User: The target is a DUF2314 domain-containing protein from unclassified Nitrospirota.

Target sequence: MFVDAQEMHRKYPATFEVPPDDSLSLLSSGDRVKVSHNGERFWVAVKGIFGNIIAGTVDNFLTCDHPFGQGDVITFEKRHIHSVYKGE

Starting antibody Fv, numbered sequentially along each chain: VH: QVQLVQSGAEMKKPGSSVKVSCKASGGNSTIIASDWVRQAPGQGLEWMGGIDFILDTTKYAEKFQGRLTITADRATNTAYMELSSLRFEDTAIYYCARPMPLGPYESGLHYWGQGTLVTVSS VL: DIVMTQSPLSLPVTPGEPASISCRSNQSVVNSNGINRLNWYLQRPGQSPQVLIYFASYRFPGVPDRFSGSGSGTDFTLKISRVEAEDVGVYYCMQILQKPLTFGPGTKVDIK

This is the structural model for those sequences.
């Protein structure tokens, strides 16, 4: 399961940061987002946005056990995003 | 939780066409991909084709090329298949299926509709 | 096309005993990240197929832990540690490495 960043921020607001709401609403193809899965945080290059579902390709070489690896497509929700890096 | 509901059973004559719908509701019902699988009476499962909005592809098994059209309407979360030039051997239950909404994308066919019986007879 | 085979095709079982189903492909179903793109499905009588295992060994949420998958490359096994009456039906493996997606012929599990 991806870590729910919004839930973690609600629980630990002083220490757990999330992206601003407007950066999530303005998310587009070419942006990079950070997610957390199985104790590992990594970047995902956004491929498409389908309502609240985000699809993207894993940008990092992963070191923990995952049912996916670098270059694979994964899907998650906006609530799973820890940070946004806007593309050009 | 996601539920896939298909249109009702159809009785068709050889040479005609059938269009089957598959509407998703509940949970993460947004359509990002949809596949179609059929099962003739007493037989196994046969993948027919699928539409994929993330990979921007529509693929058909060779035996259906030219007679099968798969479309989807993301505004209504509904996928469709249309099979033309129906033959007696097209009598089968037709299932729609979709991947997990979250996680590894090409994880396969996780959510299945209830099936639509199409009977081709003269 | 990737051809999938299963053995046995018919498997009579006694409730409480283990069961094992083999699936083989005529070419590797492993992707570039070493993920086995092989799923297992159960179709109970009169029902739609349901997923049990994805990527050879990952149990789908809500699937009982008596179901386990193993194997790699071209050779895969589904095990039921203790068969229950509700496990009766036809079990299919399916490769999801490439299109067309292809199923095995099915293994019918039935009570003796």
């Amino acid at each position: 399961m991806f870590v729910d960043a919004q839930e973690m921020h609600r629980k630990y607001p002083a220490t757990f940061e999330v992206p601003p709401d407007d950066s999530l609403s303005l998310l587009s193809s070419g942006d990079r987002v950070k997610v957390s899965h199985n104790g590992e945080r990594f970047w995902v290059a956004v491929k498409g946005i389908f309502g609240n579902i985000i699809a993207g390709t894993v940008d990092n070489f992963l070191t923990c056990d995952h049912p996916f690896g670098q270059g694979d497509v994964i899907t998650f929700e906006k609530r799973h995003i820890h940070s946004v890096y806007k593309g050009e | 939780q996601v539920q896939l509901v298909q249109s009702g059973a159809e009785m068709k004559k050889p040479g005609s066409s059938v269009k089957v719908s598959c509407k998703a509701s509940g949970g993460n019902s947004t359509i990002i991909a949809s596949d179609w699988v059929r099962q003739a009476p007493g037989q196994g499962l046969e993948w027919m084709g699928g539409i994929d909005f993330i990979l921007d592809t529509t693929k058909y098994a060779e035996k259906f090329q030219g007679r099968l059209t798969i479309t989807a309407d993301r505004a209504t979360n509904t996928a469709y298949m249309e099979l033309s030039s129906l033959r007696f051997e097209d009598t089968a239950i037709y299932y729609c299926a979709r991947p997990m909404p979250l996680g590894p994308y090409e994880s396969g066919l996780h959510y299945w509709g209830q099936g639509t019986l199409v009977t081709v007879s003269s | 096309d990737i051809v999938m085979t299963q053995s046995p095709l018919s498997l009579p079982v006694t409730p409480g005993e283990p069961a094992s189903i083999s699936c083989r492909s005529n070419q590797s179903v492993v992707n570039s990240n070493g993920i086995n793109r092989l799923n297992w499905y159960l179709q109970r009588p009169g029902q739609s197929p349901q997923v049990l295992i994805y990527f050879a060994s990952y149990r789908f949420p809500g699937v009982p832990d008596r179901f386990s998958g193993s194997g790699s490359g071209t050779d895969f096994t589904l095990k039921i540690s203790r068969v229950e009456a509700e496990d009766v039906g036809v079990y299919y493996c399916m490769q999801i490495l490439q299109k067309p997606l292809t199923f095995g012929p099915g293994t019918k599990v039935d009570i003796k």

Advisor: All structures and binding effects here are computed predictions, not measurements.

User: What does light-chain I35M/Y58V do?

Advisor: Predicted affinity falls. Ile35 in CDR-L1 and Tyr58 in CDR-L2 both rest against the target's Pro67. Met35 keeps that contact but the shorter Val58 loses it, which may leave the proline less well covered. The starting design remains the incumbent.

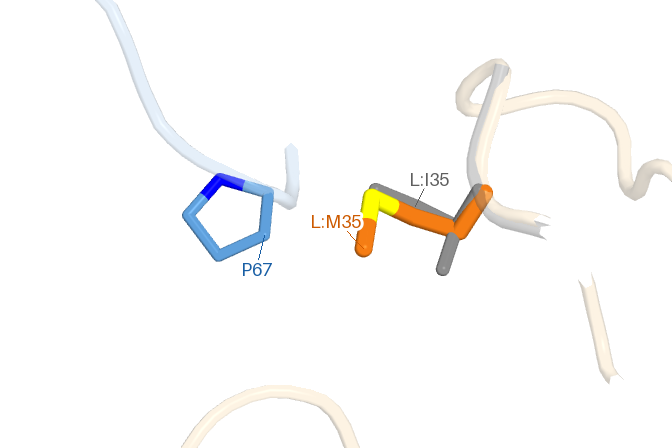
Light-chain I35M beside target Pro67, with the old side chain gray and superposed on the new pose, the new one orange and the target blue. Only one of the repeated predictions is pictured each time, with dashes for its possible hydrogen bonds; the text counts only contacts that most of the models share.

User: And heavy-chain F53W with light-chain N33D?

Advisor: This also lowers predicted affinity. In CDR-H2, Trp53 only grazes target Phe50, where Phe53 packs. In CDR-L1, Asn33 hydrogen-bonds to target Asp72 and the Gln70 backbone, whereas Asp33 loses both bonds and puts like charges together. Either mutation could be responsible.

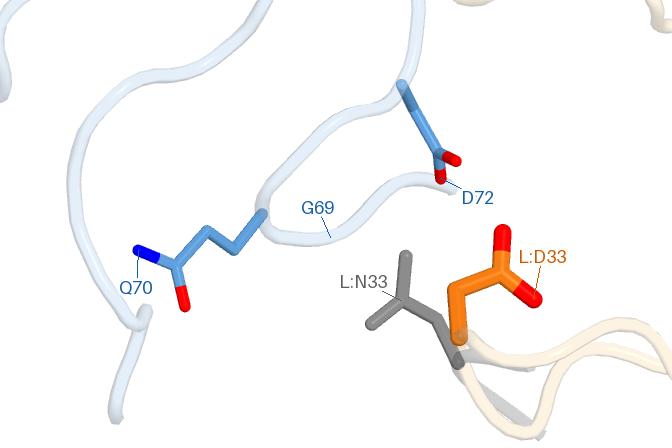
Light-chain N33D with target Gly69, Gln70 and Asp72.

User: What about light-chain N33K/Y58H?

Advisor: Predicted affinity falls sharply. Lys33 keeps the bond to target Gln70 and forms a salt bridge with Asp72, but His58 and light-chain Ile35 both lose hold of target Pro67. That lost packing may outweigh the favorable charge.

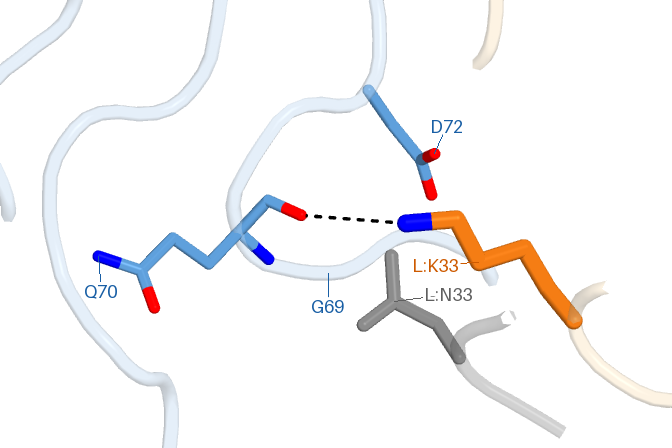
Light-chain N33K with target Gly69, Gln70 and Asp72.

User: How does heavy-chain N28A with light-chain I35L fare?

Advisor: Predicted affinity holds steady, so the incumbent stays. In CDR-H1, Ala28 gives up the asparagine's packing on target Ile53 and hydrogen bond to Glu77, and heavy-chain Tyr105 slips off target Thr75. Leu35 reaches target Phe68 as well as Pro67, perhaps compensating.

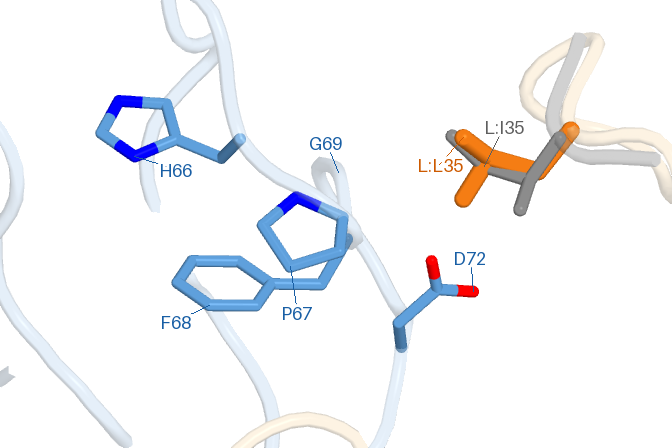
Light-chain I35L with target Pro67 and Phe68.

User: And light-chain N31D/I35L?

Advisor: There is little change in predicted affinity. Leu35 again covers target Pro67 and Phe68. Asp31 in CDR-L1 brings a like charge near target Asp72, which Asn31 only brushes. Any repulsion appears small or offset.

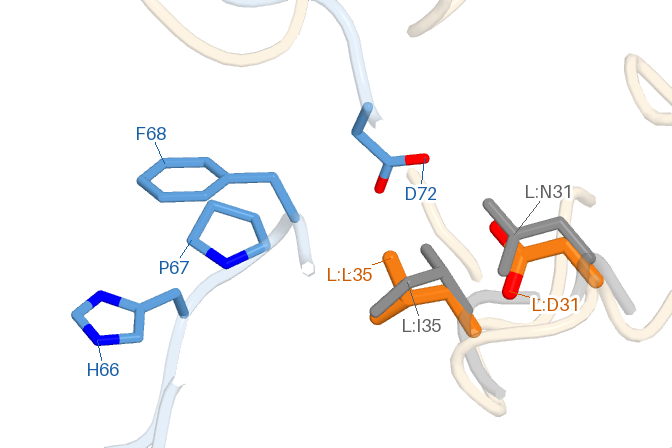
Light-chain N31D/I35L with target Pro67, Phe68 and Asp72.

User: What happens with light-chain N31S/R37S?

Advisor: Predicted affinity drops steeply. Arg37 in CDR-L1 forms a salt bridge with target Asp72, and neither serine holds a target contact. Since Asn31 is marginal, the missing bridge is the likelier cause.

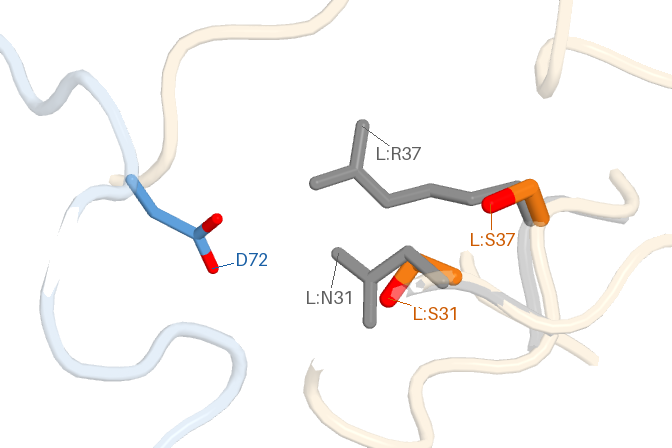
Light-chain N31S/R37S with target Asp72.

User: Heavy-chain T30I with light-chain I35L?

Advisor: Predicted affinity stays level. Ile30 in CDR-H1 lies against target Phe50 as threonine does, and Leu35 once more adds target Phe68. The extra nonpolar surface brings no evident benefit.

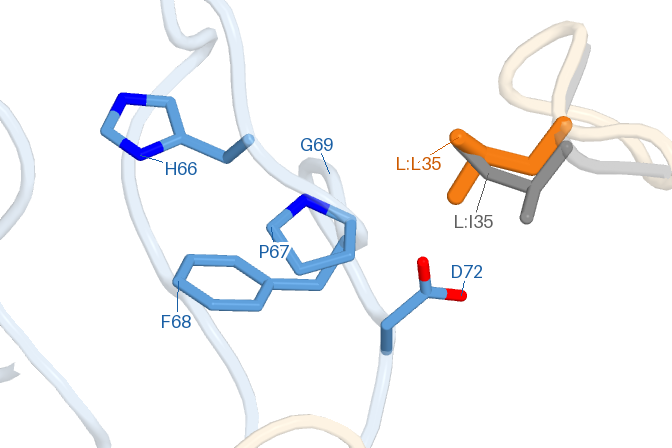
Light-chain I35L with target Pro67 and Phe68.

User: How about heavy-chain T30R with light-chain R37Q?

Advisor: The pair lowers predicted affinity. Arg30 still lies on target Phe50, but neutral Gln37 loses the Asp72 salt bridge, and heavy-chain Ile54 leaves target Lys47. This again suggests that the bridge matters.

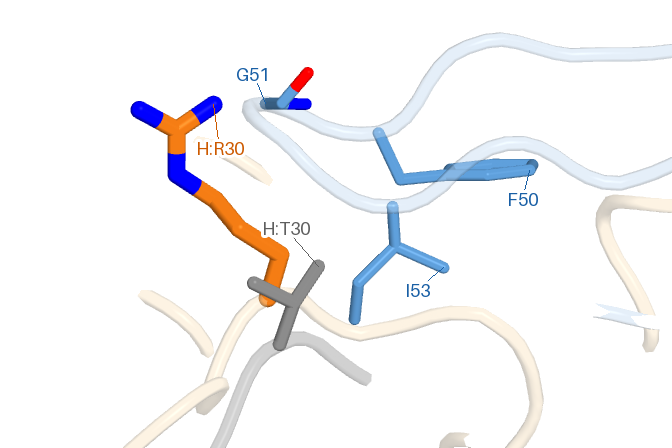
Heavy-chain T30R with target Phe50 and Ile53.

User: What does heavy-chain I54S/P104G do?

Advisor: Predicted affinity falls a long way. Ile54 in CDR-H2 nestles against target Lys47, Phe50 and Ala55, while Pro104 in CDR-H3 meets Pro67 and Phe68. Serine and glycine remove nonpolar bulk, and glycine may loosen the loop. No reliable pose emerges, so the new contacts are unknown.

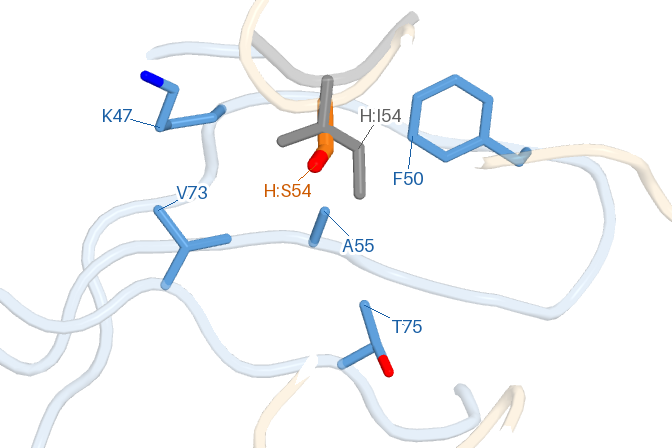
Heavy-chain I54S with target Lys47, Phe50 and Ala55.

User: And heavy-chain P101S/L102Y, in CDR-H3?

Advisor: Predicted affinity falls. Ser101 preserves the proline's backbone hydrogen bond to target Thr75. Leu102 touches target Phe76 and Glu77, while Tyr102 trades Glu77 for Met1 and His80. The contacts don't explain the decline, though removing proline could cost rigidity.

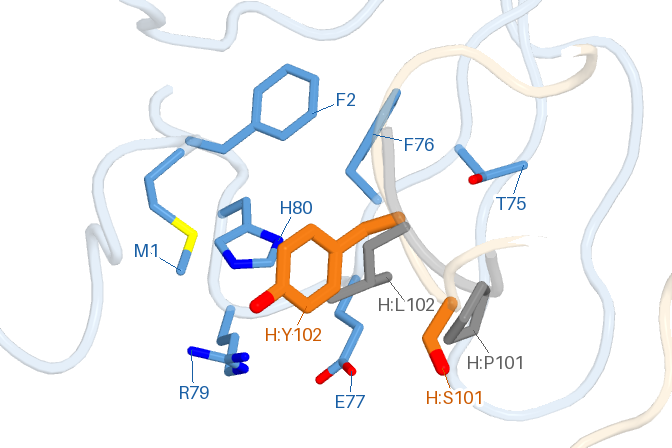
Heavy-chain P101S/L102Y with target Met1, Thr75, Phe76, Glu77 and His80.

User: What about heavy-chain P101S/P104Q?

Advisor: The fall in predicted affinity is large. Ser101 still bonds to target Thr75, but Gln104 loses Phe68 and scarcely reaches Pro67. Heavy-chain Tyr105 also loses its backbone bond with target Val73. The prolines may shape CDR-H3 for pairing with this strand.

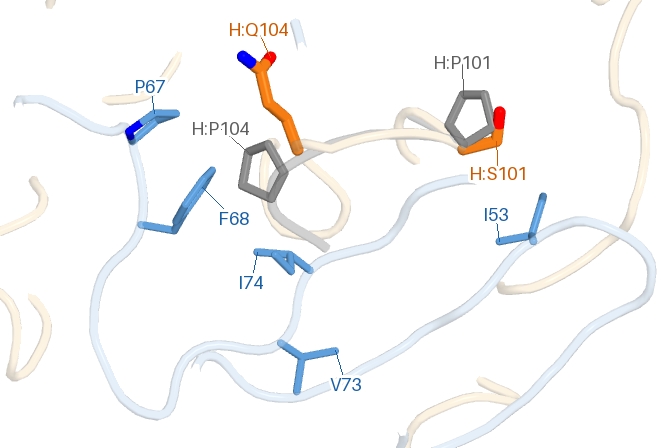
Heavy-chain P101S/P104Q with target Pro67, Phe68 and Val73.

User: Heavy-chain M100D with light-chain Y58K?

Advisor: Predicted affinity falls sharply, with little in the contacts to explain it. Asp100 in CDR-H3 skims target Thr75 as methionine does, and Lys58 still touches target Pro67. Both introduce charges that may be costly to shield from water.

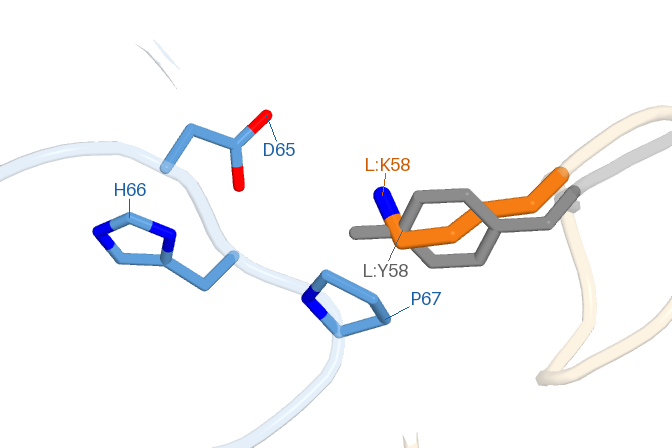
Light-chain Y58K with target Asp65, His66 and Pro67.

User: How does heavy-chain I54H with light-chain F55Y do?

Advisor: Predicted affinity plunges, and the binding pose is uncertain. Polar histidine may suit Ile54's site beside target Phe50 and Ala55 poorly. Tyrosine also adds a hydroxyl to the CDR-L2 ring resting on target Pro67, so the effects can't be separated.

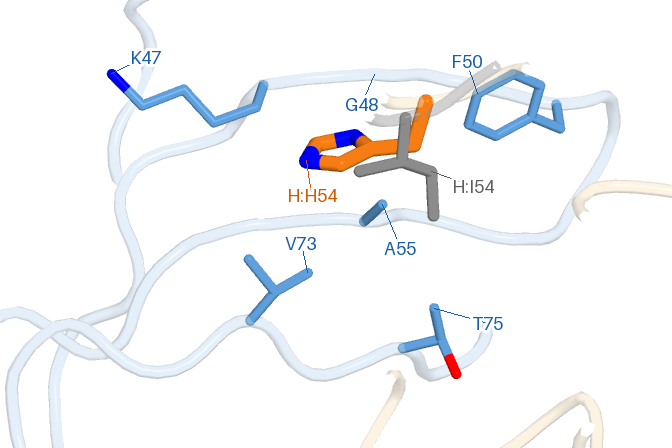
Heavy-chain I54H with target Lys47, Phe50 and Ala55.

User: And heavy-chain L102F with light-chain N31W?

Advisor: Predicted affinity drops heavily. Phe102 adds target His80 to the leucine's contacts, while Trp31 remains marginal at Asp72. Heavy-chain Gly103 loses one bond to target Thr75, and light-chain Asn33 loses Gly69 and Gln70. The larger rings may displace their neighbors.

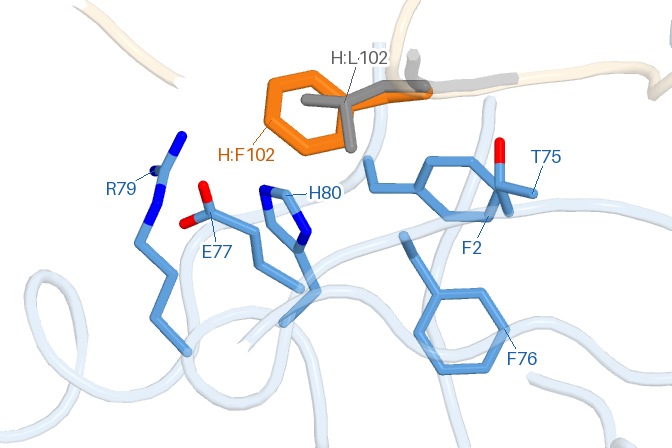
Heavy-chain L102F with target Phe76, Glu77 and His80.

User: What happens with heavy-chain P104N/Y105D?

Advisor: Predicted affinity falls steeply, with no dependable pose. In the incumbent, Tyr105 pairs its backbone with target Val73 and lays its ring across Val73 and Thr75. Replacing it and Pro104 with small polar residues probably strips away central packing.

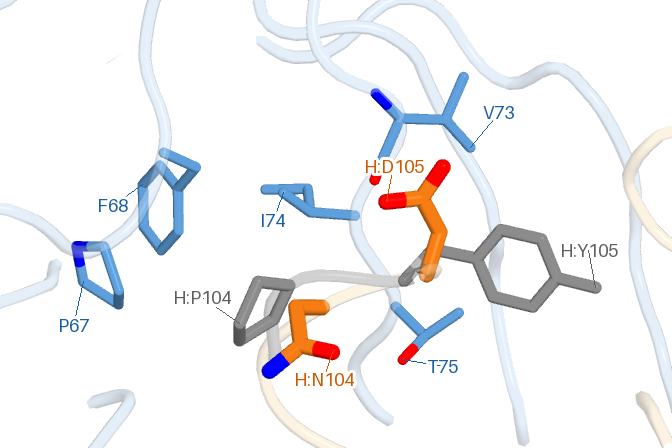
Heavy-chain P104N/Y105D with target Pro67, Phe68, Val73 and Thr75.

User: What about heavy-chain I54V/L55F?

Advisor: Predicted affinity rises, and this becomes the incumbent. Val54 retains the isoleucine's contacts with target Lys47, Phe50 and Ala55. Leu55 only brushes Lys47, whereas Phe55 packs against both Lys47 and Val73. The ring plausibly extends the nonpolar CDR-H2 patch, though neither mutation appears alone.

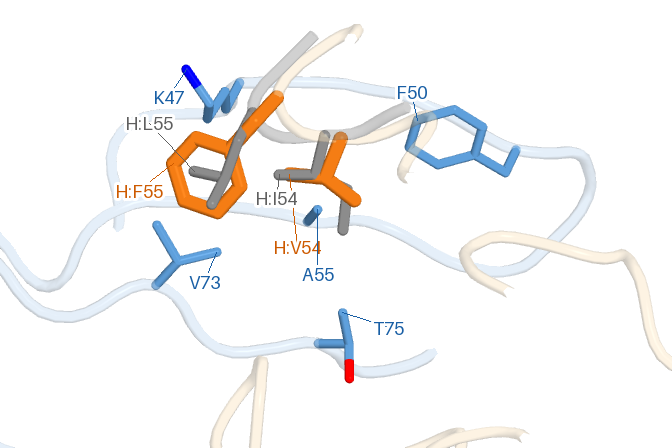
Heavy-chain I54V/L55F with target Lys47, Phe50, Ala55 and Val73.

User: On that incumbent, what does heavy-chain I32L/L102T do?

Advisor: Predicted affinity rises again, so both mutations carry forward. In CDR-H1, Ile32 touches only target Phe50, while Leu32 also reaches Ile53 and Thr75. Thr102 keeps target Phe76 and exchanges Glu77 for Thr75. Light-chain Asn31 gains a hydrogen bond to target Asp72, although heavy-chain Pro104 loses Phe68. A closer fit around Thr75 may explain the gain.

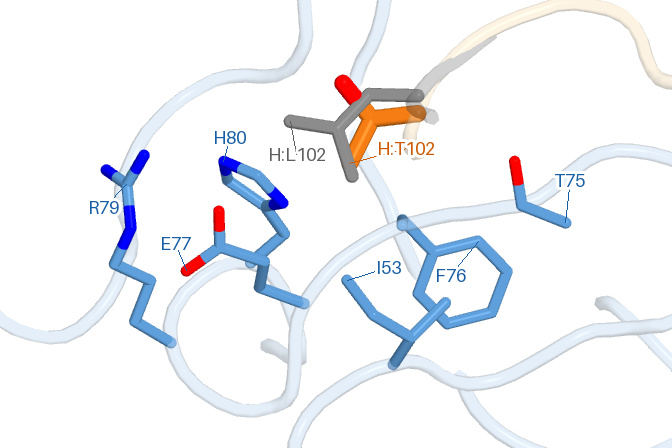
Heavy-chain L102T with target Thr75, Phe76 and Glu77.

User: And heavy-chain T30V with light-chain V29L?

Advisor: Predicted affinity is essentially unchanged, so the incumbent stays. Val30 adds target Ile53 to Phe50, while CDR-L1 position 29 makes no lasting target contact with either side chain. Heavy-chain Pro104 regains target Phe68 and light-chain Asn31 loses its Asp72 bond, so the changes may cancel.

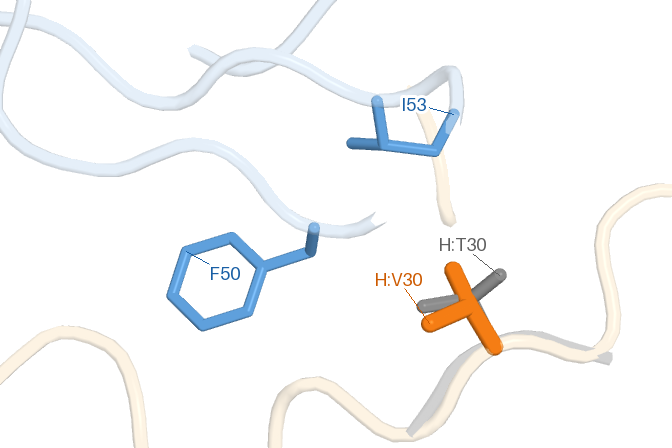
Heavy-chain T30V with target Phe50 and Ile53.

User: Which design is best overall, and what does this target want?

Advisor: The best carries heavy-chain I32L/I54V/L55F/L102T, with higher predicted affinity than the start and a confidently modelled interface.

Final sequence: VH: QVQLVQSGAEMKKPGSSVKVSCKASGGNSTILASDWVRQAPGQGLEWMGGIDFVFDTTKYAEKFQGRLTITADRATNTAYMELSSLRFEDTAIYYCARPMPTGPYESGLHYWGQGTLVTVSS VL: DIVMTQSPLSLPVTPGEPASISCRSNQSVVNSNGINRLNWYLQRPGQSPQVLIYFASYRFPGVPDRFSGSGSGTDFTLKISRVEAEDVGVYYCMQILQKPLTFGPGTKVDIK

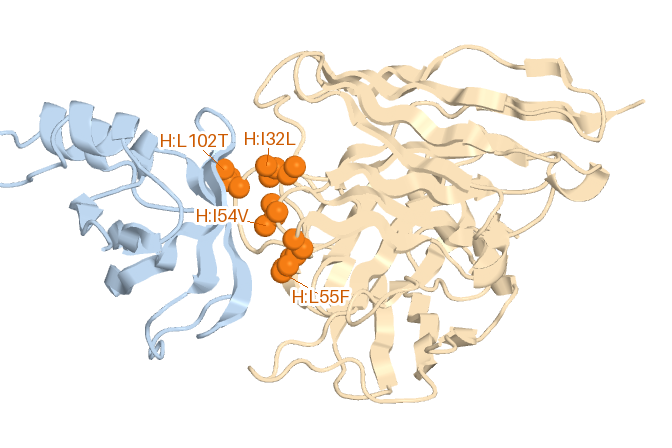
The whole final complex, with the target pale blue, the binder pale orange and side chains that differ from the start as orange spheres.

Advisor: Every round pairs two mutations, so single-position preferences are inferences. The predictions favor a CDR-H3 whose backbone pairs with target Val73 and Thr75, with heavy-chain Pro101, Gly103, Pro104 and Tyr105 retained and a compact threonine at 102. They also favor nonpolar cover from target Lys47 and Phe50 across to Val73, supplied by heavy-chain Leu32, Val54 and Phe55 with Phe53 retained. Heavy-chain position 30 tolerates threonine, valine or isoleucine.

On the light chain, the predictions favor Phe55, Tyr58 and isoleucine or leucine at 35 around target Pro67, with positive Arg37 and hydrogen-bonding Asn33 facing target Asp72. They argue against charged replacements at light-chain 33, losing Arg37 or Tyr58, polar residues at heavy-chain 54, aromatic rings at heavy-chain 102 and replacing the CDR-H3 prolines.